# Refining a nanobody against a Fusarium inhibitor I9 domain

The target was an inhibitor I9 domain-containing protein from Fusarium.

Target sequence: MACQAPLLNDDLPSKDRVKDSYIVYLRPGYSLDDHANAIQGGLESHIDHVYSFIKEKVVYVAVSVDKTLLAAIRADPKVEKVEVQGSVNPAAA

Starting nanobody, numbered sequentially like the target: QVQLVESGGGLVQAGGSLRLSCAASGRTSNIFAMGWFRQAPGKEREFVAVVLWIGGFTDYAHSVKGRFTISRDNAKNTVYLQMNSLKPEDTAVYYCAVEIREYRGRSLHYWGQGTQVTVSS

Predicted starting complex, target first:
Amino acid sequence: MACQAPLLNDDLPSKDRVKDSYIVYLRPGYSLDDHANAIQGGLESHIDHVYSFIKEKVVYVAVSVDKTLLAAIRADPKVEKVEVQGSVNPAAA
Amino acid sequence: QVQLVESGGGLVQAGGSLRLSCAASGRTSNIFAMGWFRQAPGKEREFVAVVLWIGGFTDYAHSVKGRFTISRDNAKNTVYLQMNSLKPEDTAVYYCAVEIREYRGRSLHYWGQGTQVTVSS
């Protein structure tokens, strides 16, 4: 039976995370286009960034992700994991 | 406009260590990732390591995994590469790179001038 991709850092407090924003890690060899097609529409308007320096797999930032979209992303069997996007919190100067 | 200032290169014997630093300055409010690439004479530039600025995920080229460690200091917009157990095949010019949001849906890449690392046997 297929399982949902793990959701990491979901326990971060709101001050340490970006609301409704996730980093999505695709398995090696899986394209963003195939992923978008697998979850049936609308993903592209939620893609904030695709990391270009990572060579072995596609990693992207999704924004404005509601509960339904998050579940759809996690249900794609070729999504390796999903992570709550932590906020940048600069150390005191 | 973003400037990258690299430091820490030099000559070292095989088995030795070096630590590279790269500080980003200018318009730096929206860094997506910073990383290191290298280019040996007669070869294409190759990926070495990357750290995602938010979330902190790191990734490494297979050839350096376990020997090199990338780290970041978000407050100083600085990335580091600790290089241990250096081998002659690590000899290259090492380039710092940054991926920065230009505006929504668009990013730009900036590259440093490079710093020479030479590992003698």

Every structure and binding effect described here was predicted by computation, not measured.

## Around target D48, Y51 and Y25

The binder bearing R101K was predicted to underperform the incumbent, at this point the starting nanobody. R101, in the binder's CDR3, had formed a salt bridge with target D48, whereas the lysine variant could not be placed reliably on the target. Lysine keeps the charge, so arginine's longer reach and broad, hydrogen-bonding guanidinium group probably mattered too.

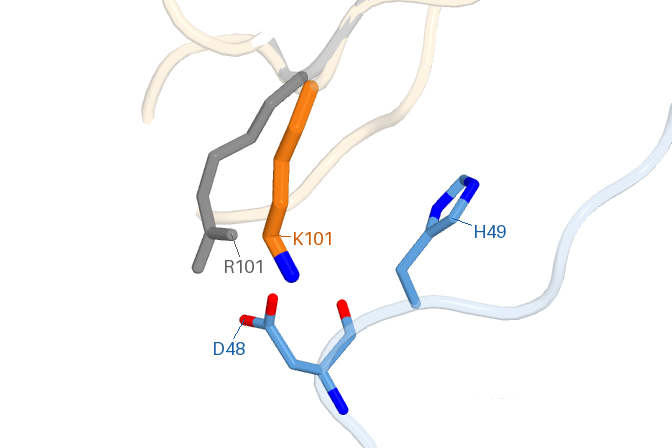
R101K laid onto the earlier pose near target D48 and H49, with the old side chain gray, the new one orange and target residues blue. Here and below, any dashes link polar atoms that lie close in one sampled model; some don't hold up in repeat predictions, and the text doesn't count them.

In the L52Y/A97P variant, predicted recognition of the target was poorer. Binder L52 in CDR2 had rested against target Y51 and I54, and binder A97, at the base of CDR3, against target F53. The variant's pose was uncertain. Tyrosine may have crowded the first site, or proline distorted the backbone at the second, but the effects could not be separated.

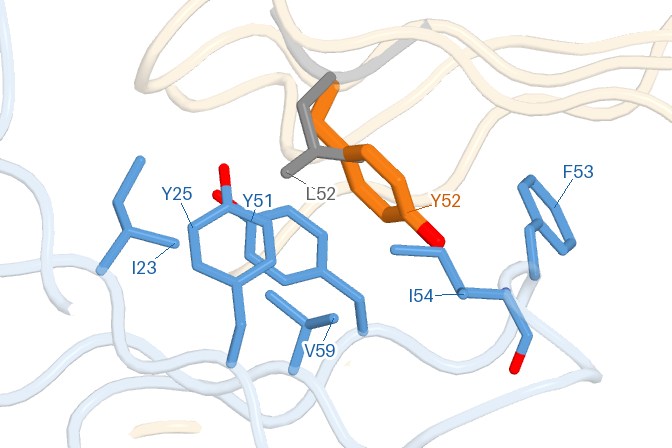
L52Y laid onto the earlier pose among target Y25, Y51, I54 and V59.

The G55N variant's computed affinity was higher than the incumbent's. The CDR2 glycine had only grazed target I23 and E83. Asparagine lay against I23 and hydrogen-bonded to target Y25 and E83. Its small amide can both donate and accept hydrogen bonds, which plausibly suited a site offering a hydroxyl and a carboxylate. G55N was carried forward.

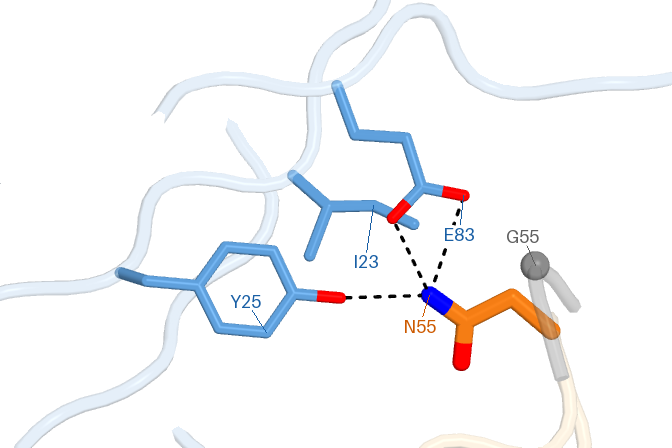
G55N beside target I23, Y25 and E83.

Given R101D, the variant was expected to fall short of the incumbent in binding. The salt bridge to target D48 disappeared, and the aspartate found no lasting partner. Elsewhere, binder D59 lost a hydrogen bond to the backbone of target E56. Since lysine had also fared worse, losing arginine was a likelier common cause than charge reversal alone.

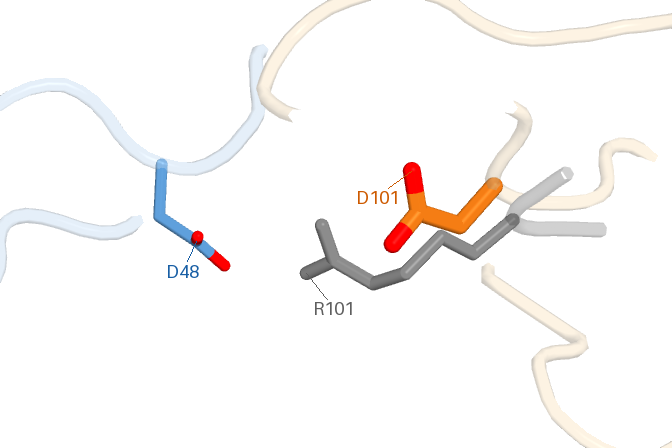
R101D near target D48.

The binder bearing S107R was predicted to underperform the incumbent by a wide margin. This CDR3 serine had only brushed target H49, and with arginine no dependable pose emerged. So faint an original contact did little to explain so large a drop.

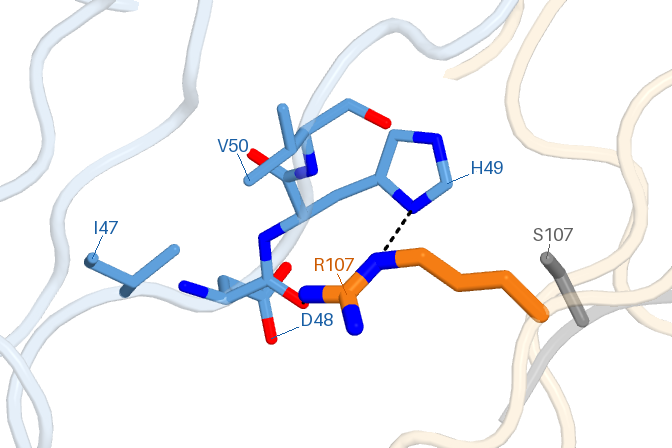
S107R near target I47, D48, H49 and V50.

## CDR2 against the target's strands

In the I54L variant, modelled recognition was much poorer. The binder's I54 had nestled against target I23 and Q85, and the leucine version left the complex ill defined. The two side chains are equally large and similarly hydrophobic, but isoleucine branches closer to the backbone. That shape may have been needed to fit the surface or to support the loop.

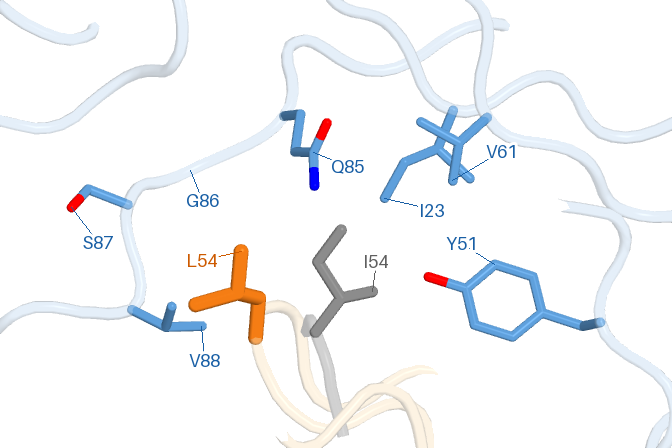
Binder change I54L near target I23, Y51, Q85 and V88.

The N55D/V98L variant's predicted affinity was far below the incumbent's. Binder N55 had contacted target I23, Y25 and E83, while V98 in CDR3 had scarcely reached target F53. The variant had no trustworthy pose. Aspartate would remove the amide's hydrogen-bond donor and put a negative charge beside E83, a plausible penalty, although V98L could also have contributed.

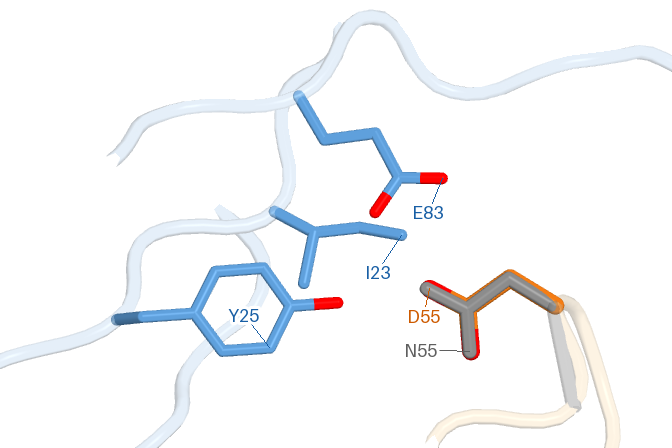
N55D laid onto the earlier pose beside target I23, Y25 and E83.

Given N55S, the variant was expected to bind less well than the incumbent. Serine only skimmed target I23, Y25 and E83, without asparagine's hydrogen bonds. Neighbouring contacts shifted: binder I54 left target I23 and Q85 for V88, binder L52 met target Y25, and binder A33 met target Y51. Polarity alone was apparently insufficient, as serine seemed too short to span the site.

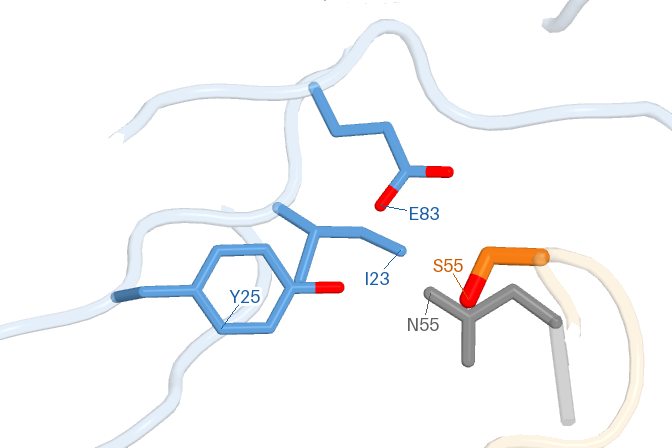
N55S beside target I23, Y25 and E83.

## CDR3 along target residues 48 to 53

The binder bearing A97N was predicted to underperform the incumbent badly. The alanine's methyl group had lain against target F53, and the asparagine variant could not be positioned with confidence. A larger, polar group probably fitted poorly beside the aromatic ring, where it would have to shed water with little chance of replacing those hydrogen bonds.

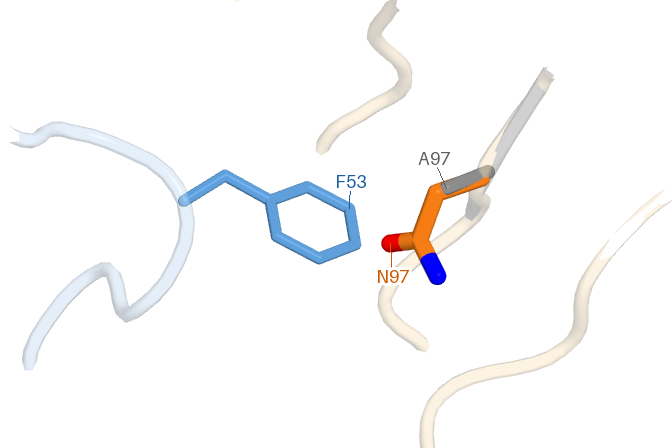
A97N laid onto the earlier pose next to target F53.

In the R101T/H109V variant, computed recognition was far poorer. Binder R101 had paired with target D48, while binder H109 had hydrogen-bonded to target S52 and leaned on F53. The resulting pose was unreliable. Threonine cannot form a salt bridge and valine's side chain cannot hydrogen-bond, so either change, or both, could have caused the drop.

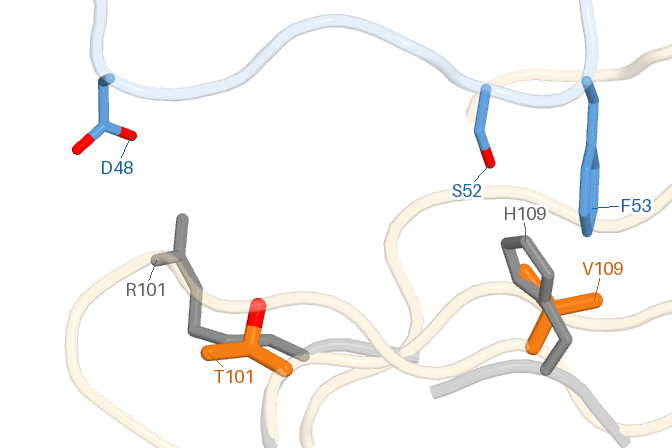
R101T/H109V near target D48, S52 and F53.

The E99S variant's modelled affinity was much lower than the incumbent's. Binder E99 had hydrogen-bonded to target H49 and to both the side chain and backbone of S52, while lying against H49 and F53. No convincing pose remained with serine. A short hydroxyl presumably could not replace a carboxylate that tied this stretch of the target to CDR3.

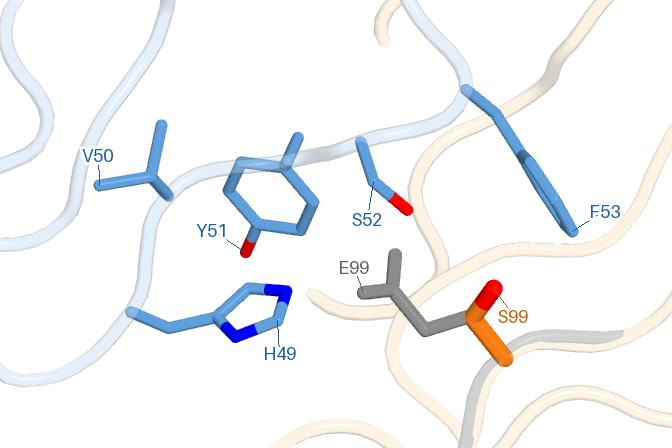
E99S laid onto the earlier pose near target H49, S52 and F53.

Given L52W/E99Q, the variant was expected to fall far short of the incumbent. The changes replaced the binder leucine touching target Y51 and I54 and the glutamate bonded to target H49 and S52, and the binding arrangement became uncertain. Tryptophan adds considerable bulk, while glutamine keeps glutamate's length but loses its charge and turns an acceptor into a donor. Neither could be blamed individually.

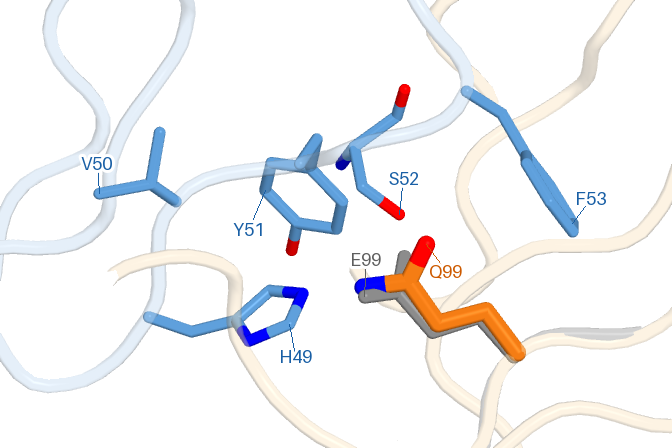
E99Q laid onto the earlier pose near target H49, S52 and F53.

The binder bearing E102L was predicted to underperform the incumbent. Neither side chain at this CDR3 position kept in contact with the target. Binder R104 came to rest on target D48, and binder G105 formed a backbone-to-backbone hydrogen bond with it, while binder D59 lost its bond to the backbone of target E56. These shifts gave no clear explanation, but they showed that added contacts need not improve a design.

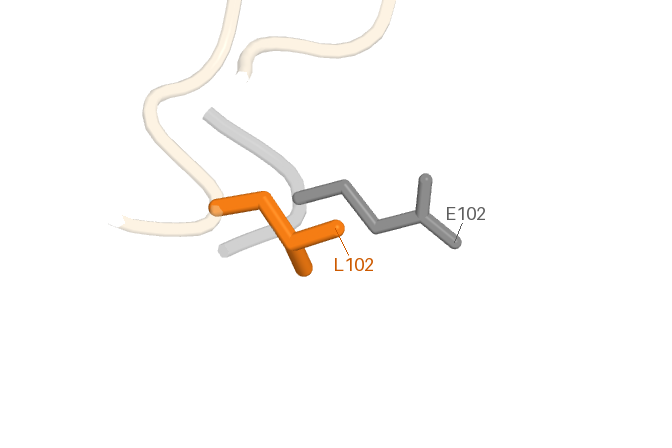
E102L, with no target residue close enough to be drawn.

In the R101N/S107D variant, predicted recognition was much poorer. The binder gave up the arginine paired with target D48 and the serine that grazed target H49, and no credible pose was found. The pair removed a positive charge and added a negative one near an acidic target residue, which may have been unfavorable. Their separate effects remained unknown.

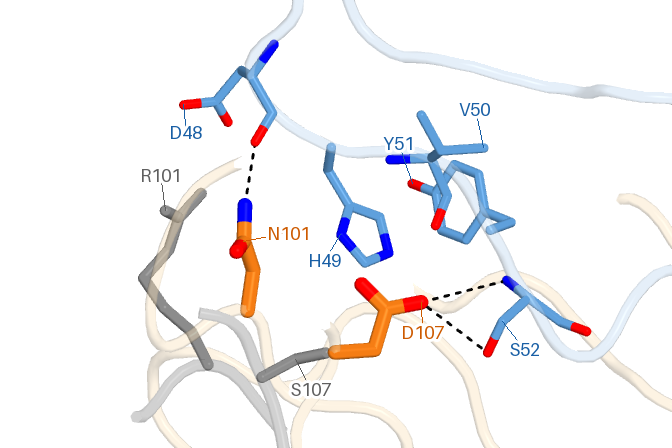
R101N/S107D near target D48, H49 and S52.

The R101L variant's computed affinity lay far below the incumbent's. Leucine could not reproduce the salt bridge with target D48, and the variant's placement was doubtful. Positive, negative and hydrophobic replacements had now each fared worse on their own, suggesting a need for arginine specifically. The contacts did not reveal why leucine cost more than aspartate.

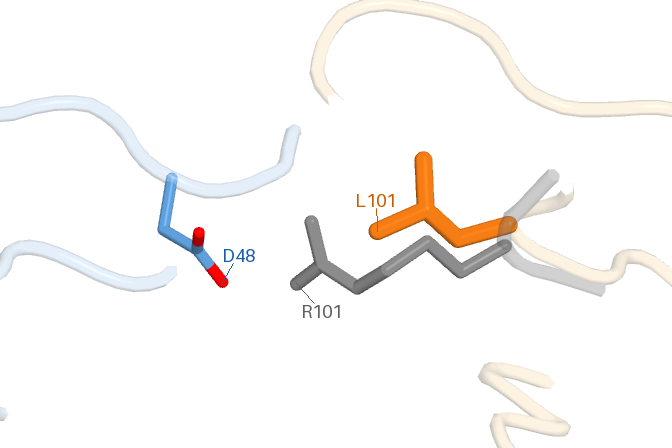
R101L laid onto the earlier pose near target D48.

Given S107G, the variant was expected to bind far less well than the incumbent. Like serine, glycine made only glancing contact with target H49, and elsewhere binder D59 slipped away from target I54. This hardly accounted for the size of the loss. With both arginine and glycine poorly tolerated, the serine may have helped to shape CDR3.

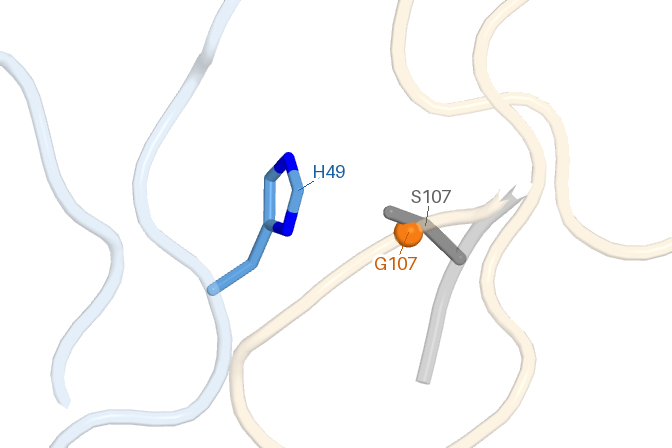
S107G near target H49.

## Around target Y25, I54 and F53

The binder bearing F57Y was predicted to outperform the incumbent. In CDR2, the tyrosine lay against target Y25 and I54 just as phenylalanine had. No new hydrogen bond appeared, so the contacts left the gain unexplained. The hydroxyl may simply have suited a partly exposed site while the ring preserved the fit. F57Y joined G55N in the incumbent.

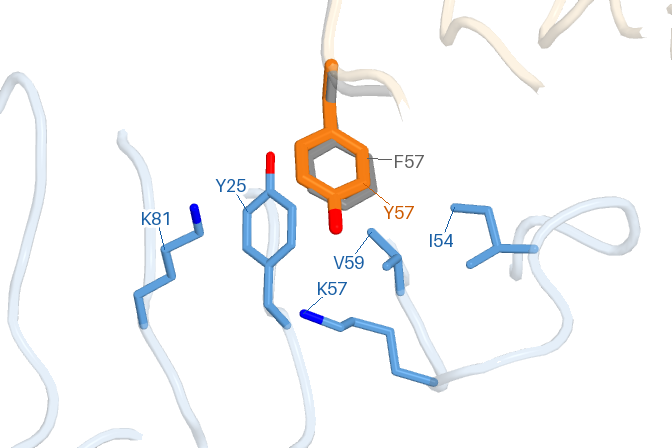
F57Y near target Y25, I54, K57 and K81.

In the G35A/D59W variant, modelled recognition was better. Binder G35 in CDR1 had made no persistent contact, whereas alanine reached target F53, as binder A33 now also did. In CDR2, D59 had only lightly met target I54 and E56, but tryptophan spread across target P28, I54 and K57. In exchange, binder F47 lost contact with target K55, and binder L52 and Y57 with target I54.

The methyl group plausibly filled a gap beside F53, while the indole covered a largely nonpolar patch and removed an acid from near E56. Either could have supplied the gain, and both changes were kept.

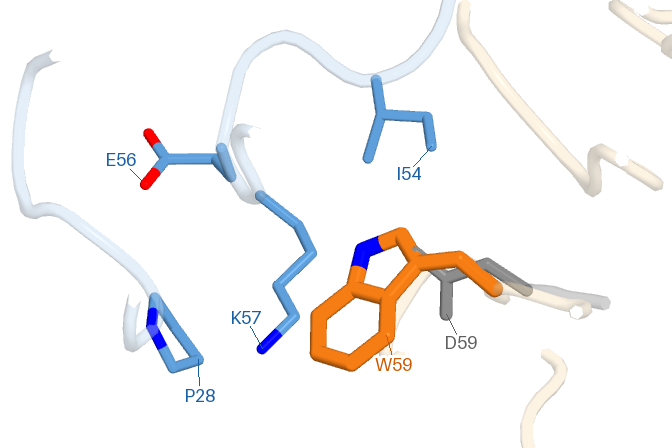
D59W near target P28, I54, E56 and K57.

## The whole interface

The best design overall carried G35A/G55N/F57Y/D59W. It was predicted to bind far better than the starting nanobody, with a confidently modelled interface.

Final sequence: QVQLVESGGGLVQAGGSLRLSCAASGRTSNIFAMAWFRQAPGKEREFVAVVLWINGYTWYAHSVKGRFTISRDNAKNTVYLQMNSLKPEDTAVYYCAVEIREYRGRSLHYWGQGTQVTVSS

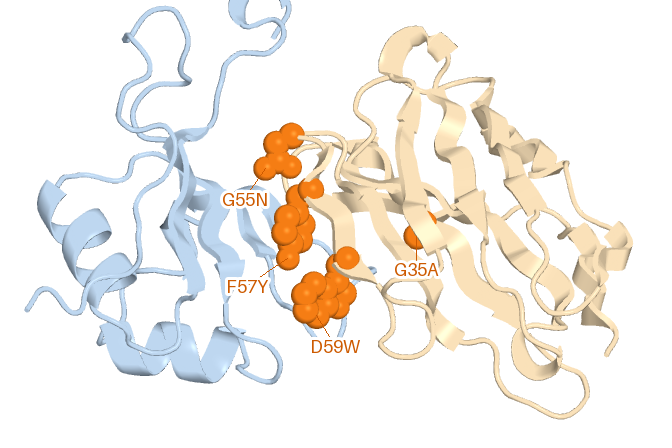
The final complex, with the target pale blue, the binder pale orange and side chains that differ from the start as orange spheres.

The predictions favored a close, mostly nonpolar enclosure for target F53, formed by binder A33, A35, F37, V50, A97 and H109, with a small side chain at 97. Beside it, they favored precise polar partners from CDR3: arginine at 101 for target D48, and glutamate at 99 for target H49 and S52. Binder H109 also bonded to S52 and binder L52 covered target Y51 and V59, although neither was changed alone.

In CDR2, the predictions favored isoleucine at 54 against target I23 and Q85, a neutral amide at 55 reaching target Y25 and E83, and tyrosine at 57 against Y25. Tryptophan at 59 covered target P28, I54 and K57, but its benefit was seen only together with alanine at 35.

The predictions disfavored replacing binder R101, shortening E99 or N55, putting a larger polar group at 97, and disturbing S107 or E102 despite their slight or absent contacts. Even the conservative R101K and I54L fared worse. Overall, they favored preserving the existing CDR3 contacts and adding well-matched side chains where the binder had only just reached the target.